The target is a DUF4263 domain-containing protein from Cognatishimia. Its binding site combines strands rich in aromatic side chains, a largely polar stretch of helix, and loops bearing arginines.

Target sequence: MSVADDIAPLPLTQIEDAQISAQDTVTWLGFRVFDIAVFTPNGARYDPTEPAAIELKYARRFSKKSLTTATMEEFDRLEGTQTDHPQIARKLQTCFADVGPGDRFLAIGSARDRVSLFRNNRQTCRLTHPNIRARFLDIWLSLDSRFPAVSRRLRGL

Starting binder, a 64-residue minibinder: MSEADRERRAKLRRVFARLDEQRYLDDDDEPQIAFLAGQHGLTEEEGEIFLERVRAYRRRRAAR

The structures and binding effects here are all computed rather than measured, and may be mistaken.

At the outset, binder helix 2 lays P31, A34 and F35 across the patch formed by target F31, V33, R60 and F62. Binder D28 and Q32 engage target R61, and helix 3 leans on target W28 and L29. Each step modifies the working design, the best one so far, and is judged against it.

We begin with Q22L+G47T, which, from what the model says, likely diminishes binding. Binder Q22, in helix 1, has no stable contact with the target, and G47, in helix 3, only grazes target L29. The variant cannot be placed reliably, and the pair alone doesn't tell us which swap is responsible. Neither is kept.

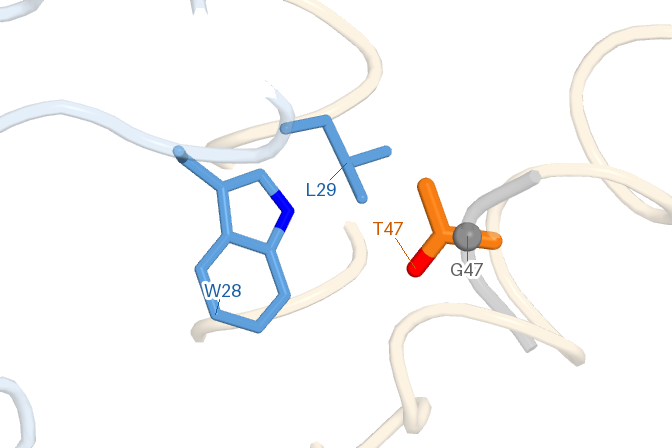
G47T beside target W28 and L29, with the old side chain in gray, the new one in orange and target residues in blue. These views use one predicted model apiece and draw its polar contacts as dashes; a bond that most other predictions lack is treated as absent in the text.

Here's the takeaway for Q22L alone: predicted binding deteriorates. The glutamine has no lasting target contact to lose, and the leucine variant has no dependable pose, so contacts don't explain the drop. We stay with the starting sequence.

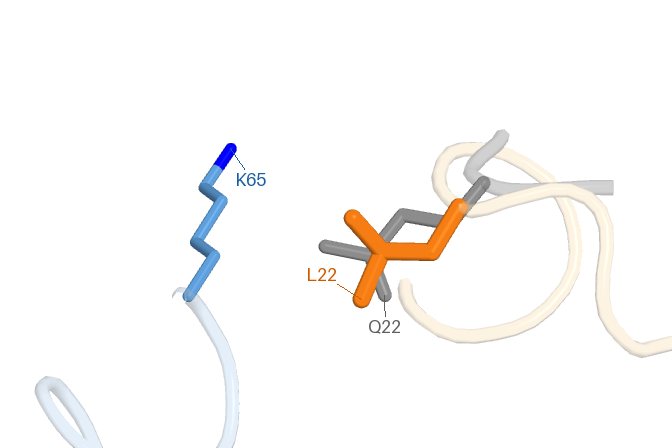
Q22L near target K65, with the variant laid onto the earlier design's pose.

The model says the other half, G47T, greatly weakens the interface by itself. Threonine adds a branched side chain where glycine skims target L29, and the pose is again uncertain. Perhaps this version of the binder accommodates it poorly. The swap is dropped.

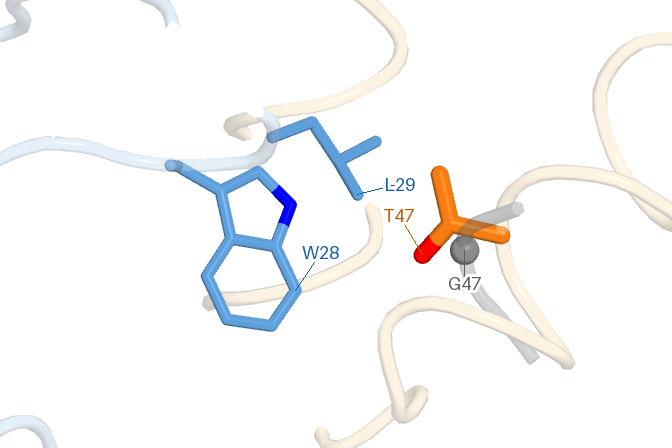
G47T with target W28 and L29.

Next comes Q32A in helix 2, which by the model's account likely enhances binding a great deal. The glutamine rests against target R61 and hydrogen-bonds to its backbone, whereas alanine sits on target F62. Elsewhere, binder R23 picks up target K65, and binder Y24 meets target S66 and T69. In exchange, binder A34 loses its packing with target F31, and binder E44 with target W28 and L29. My reading is that a methyl group suits the aromatic ring and lets the binder settle toward the target helix. Q32A enters the working design.

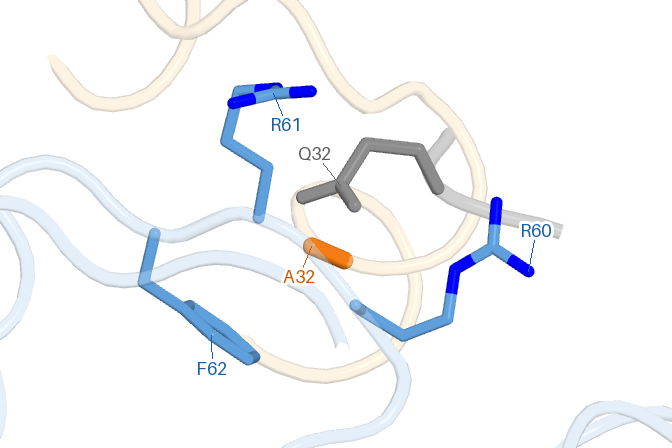
Q32A among target R60, R61 and F62.

For E48R in helix 3, the takeaway is that predicted binding improves. Glutamate and arginine both merely brush target L29, so no direct contact accounts for the gain. Reversing the charge might help interactions within the binder, though that is conjecture. E48R is carried forward with Q32A.

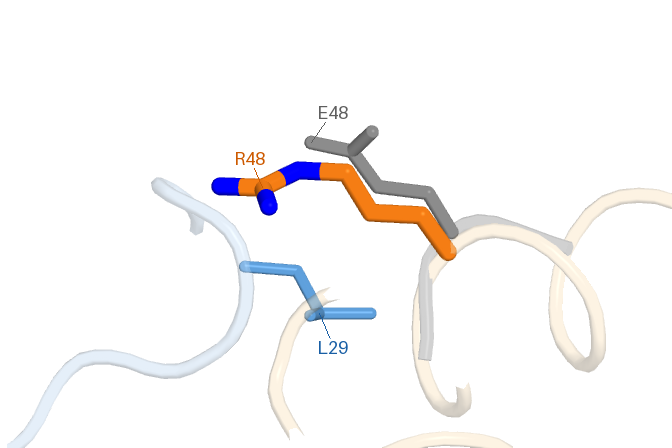
E48R next to target L29.

G47T returns on this new background, and the model says it sharply weakens the interface. Glycine lies at the fringe of target W28 and L29, and with threonine there is no trustworthy placement. The swaps adopted so far are evidently not enough to accommodate it, and the working design stands.

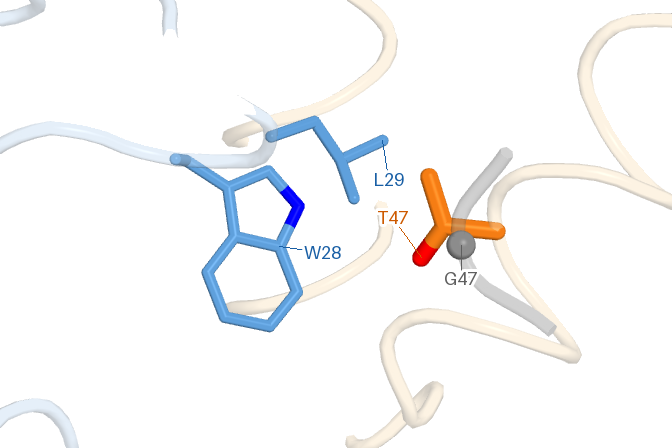
G47T alongside target W28 and L29.

From what the model says, A32G likely diminishes binding severely. Alanine's packing against target F62 dwindles to a glancing approach to R60 and F62. Binder Y24 also loses its packing with target A70 and E73, and binder D27 its hydrogen bond to the target S63 backbone. The methyl group probably helps seat the binder, and glycine may also loosen helix 2. Alanine stays.

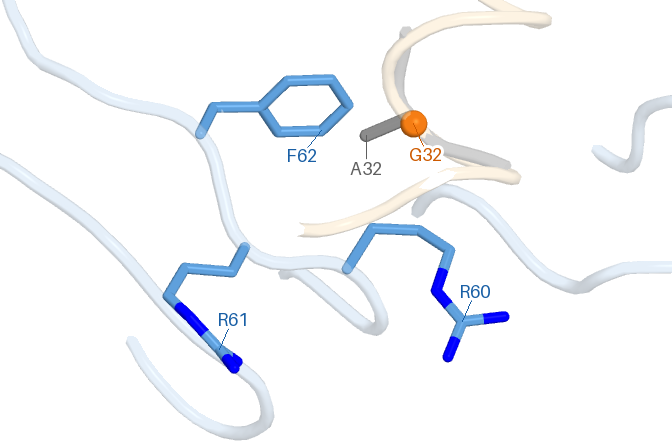
A32G with target R60, R61 and F62.

Here's the takeaway for P31V+G47R: computed binding deteriorates badly. Valine covers target F31 and R60 as proline does, and arginine reaches target W28 and L29. Binder D28 gains hydrogen bonds to target S63 and S66, but binder R23 comes off target K65, and binder Y24 loses its packing and backbone hydrogen bond with target A70. The lost contacts may matter more than the new ones, although we can't assign the damage to either swap. Both are discarded.

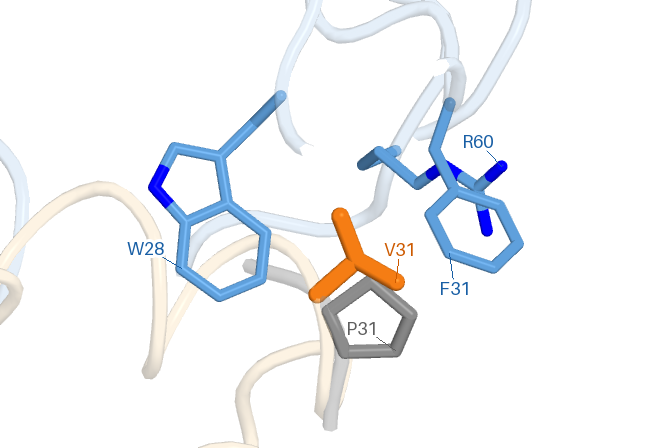
P31V with target W28, F31 and R60.

The model says the next pair, L19F+G47T, strengthens the interface. Position 19, in binder helix 1, makes no persistent target contact as either residue, while T47 now nestles against target W28 and L29. Binder H40 gains a hydrogen bond to target E73, the binder Q39 backbone bonds to target R146, and binder E44 meets target W28. Losses include the salt bridge from binder D29 to target R60, the bond from the binder F35 backbone to target R146, and that from binder Q39 to the target A70 backbone.

G47T alone fares very poorly on this same background, so L19F makes the difference, perhaps by adjusting how the binder's helices fit together. Without L19F on its own, we can't tell whether threonine helps or is simply tolerated. Both swaps join the working design.

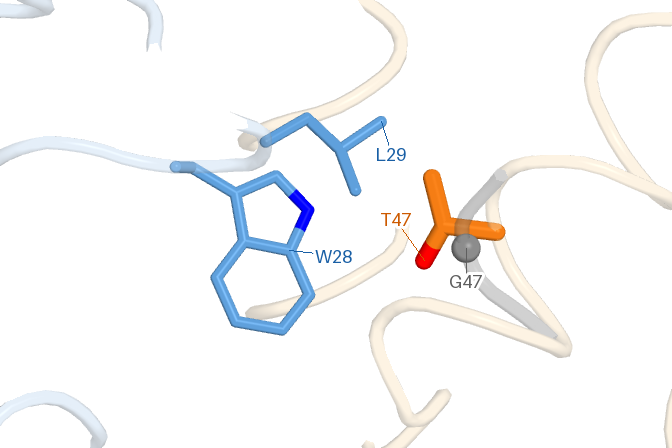
G47T shown with target W28 and L29.

Going by the model, R18E+A34V likely diminishes binding by a wide margin. In the working design, binder R18 forms a salt bridge with target E73, and the binder A34 backbone hydrogen-bonds to target W28. Glutamate could repel E73 and valine could crowd W28, but the variant's pose is too uncertain to check either idea. We keep neither.

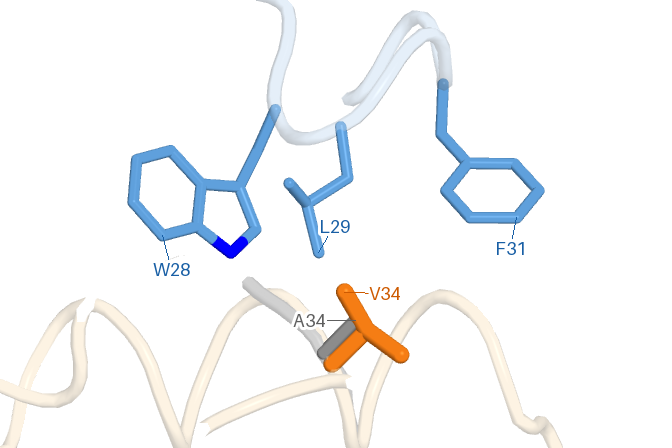
A34V near target W28, L29 and F31.

With A32M, the takeaway is that predicted binding falls steeply. Alanine fits against target F62, whereas the methionine variant finds no convincing placement. Taken with glutamine and glycine, this suggests a space that suits a methyl group and little more, even when the longer chain is hydrophobic. A32 remains.

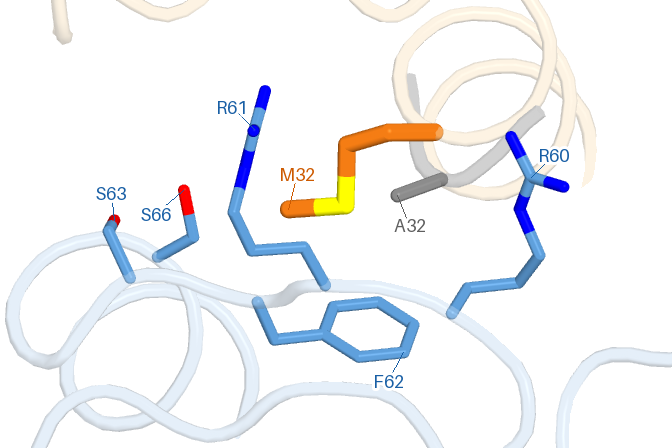
A32M with target R60, R61, F62, S63 and S66.

The model says L42A+L51D weakens the interface drastically. Binder L42, in the loop before helix 3, only skims target W28, as L51 in that helix does target L29. No reliable complex emerges for the variant. I suspect that trimming one leucine and charging the other disturbs the binder's own hydrophobic packing, but their effects aren't separated. Both leucines stay.

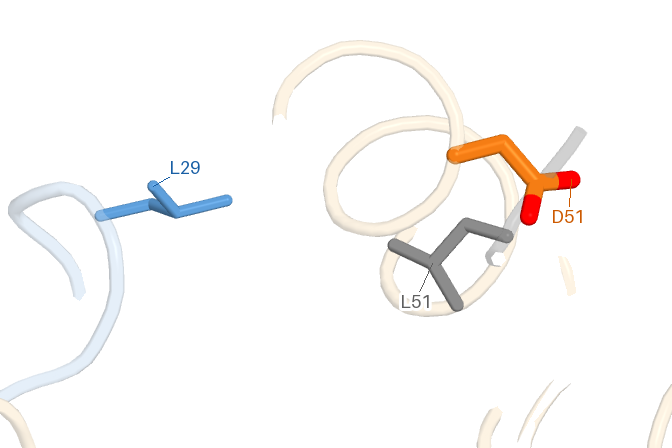
L51D beside target L29.

From the model's results, L36F+Q39D in helix 2 likely diminishes binding considerably. Phenylalanine keeps leucine's contact with target F62 and extends to S66 and A70. Aspartate, like glutamine, lies against target R146 and bonds to it through the binder backbone. These contacts don't explain the loss. The ring may be too bulky, or the new charge may sit poorly near target E74, and the pair is set aside.

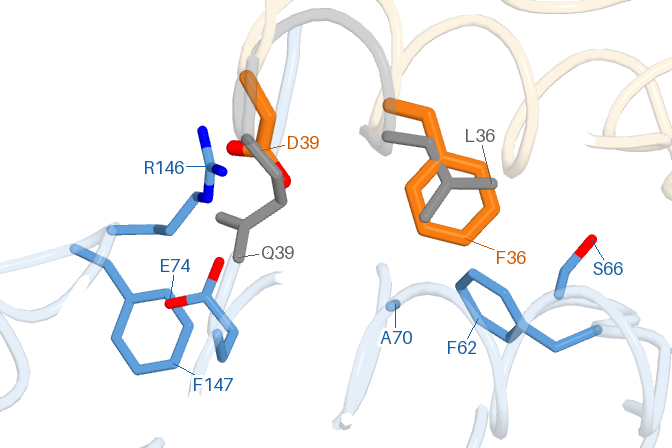
Q39D and L36F with target F62, S66, A70, E74, R146 and F147.

Here's the takeaway for L42W: modelled binding deteriorates sharply. Leucine's faint contact with target W28 gives way to no consistent contact at all. The backbone hydrogen bonding to target R146 shifts from binder Q39 to F35 and G38, and binder D29 regains its salt bridge with target R60. Meanwhile binder Q22 and Y24 lose their packing with target T69 and A70, respectively. The large ring seems to shift the binder without adding any grip of its own, so we retain leucine.

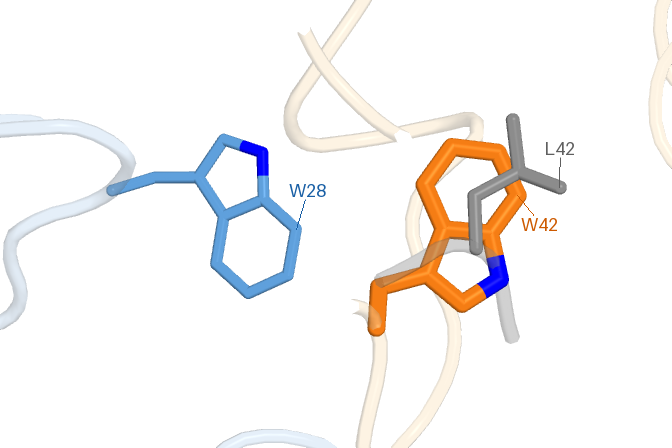
L42W near target W28.

The model says D29E, in the loop before helix 2, greatly weakens the interface. Aspartate lies along target R60 and R61 and hydrogen-bonds to the R61 backbone. Glutamate stays against R61 and forms a salt bridge, but gives up R60 and the backbone bond. Binder D27 loses its hold on target S63, while binder D28 bonds to target S63 and S66 and binder A34 meets target F31. One extra methylene apparently rearranges the loop at a cost the new contacts don't repay. D29 is retained.

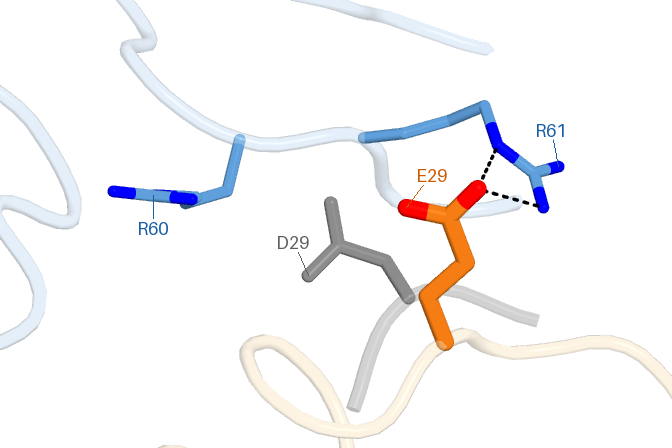
D29E with target R60 and R61.

From what the model says, D27Q in the same loop likely diminishes binding. Glutamine preserves aspartate's hydrogen bonds to target S63 and S66, adds one to the target R61 backbone, and moves its packing from S63 to F62. Binder R23 no longer sits close to the like charge of target K65, but binder F35 loses touch with target V26. These changes don't clearly explain the decline, though the shorter, charged aspartate may be the better hydrogen-bond acceptor here. The swap is not adopted.

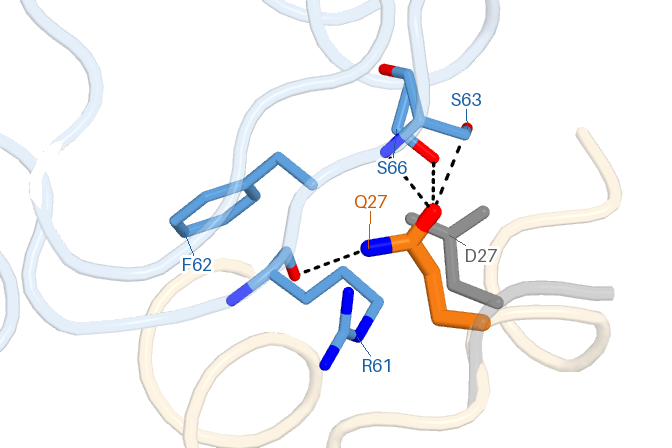
D27Q with target R61, F62, S63 and S66.

The best design overall is L19F+Q32A+G47T+E48R, predicted to bind far better than the start, with a confidently modelled interface.

Final sequence: MSEADRERRAKLRRVFARFDEQRYLDDDDEPAIAFLAGQHGLTEEETRIFLERVRAYRRRRAAR

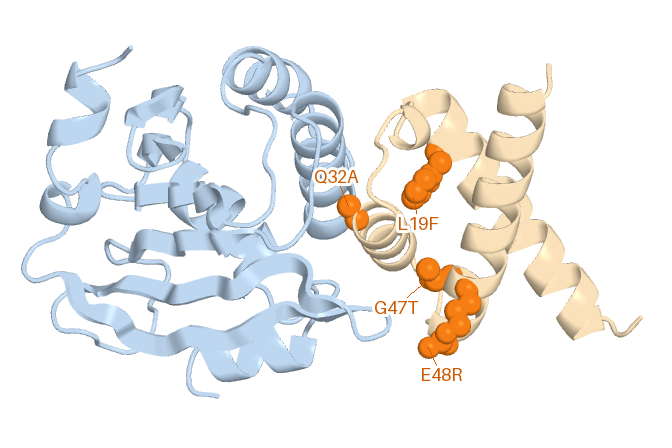
The whole final complex, with the target in pale blue, the binder in pale orange and side chains that differ from the start as orange spheres.

For this target, the predictions favor a closely fitted nonpolar face on binder helix 2. F35 lies among target V26, V33, F34, F62 and F147, binder P31 covers target F31 and R60, and binder A32 and L36 meet target F62. The clearest preference is at position 32, where alanine far outdoes glycine, glutamine and methionine. F35 is never swapped, so its importance rests on the modelled structure.

Around that face, they favor short aspartates at binder 27 and 29, hydrogen-bonding to target S63, S66 and the R61 backbone. The aromatic binder Y24 lies along the target helix and joins binder R18 and H40 in polar contacts with target E73, while the binder A34 and Q39 backbones hold target W28 and R146. On helix 3, E44 and T47 cover target W28 and L29, with threonine favored only in the company of binder F19, and arginine is preferred to glutamate at 48.

The predictions argue against lengthening either of those aspartates, or placing leucine at 22 or tryptophan at 42. They also disfavor P31V+G47R, R18E+A34V, L42A+L51D and L36F+Q39D as pairs. Extra bulk or a new salt bridge is no assurance of better predicted binding here, particularly when the rest of the binder has to shift to make room.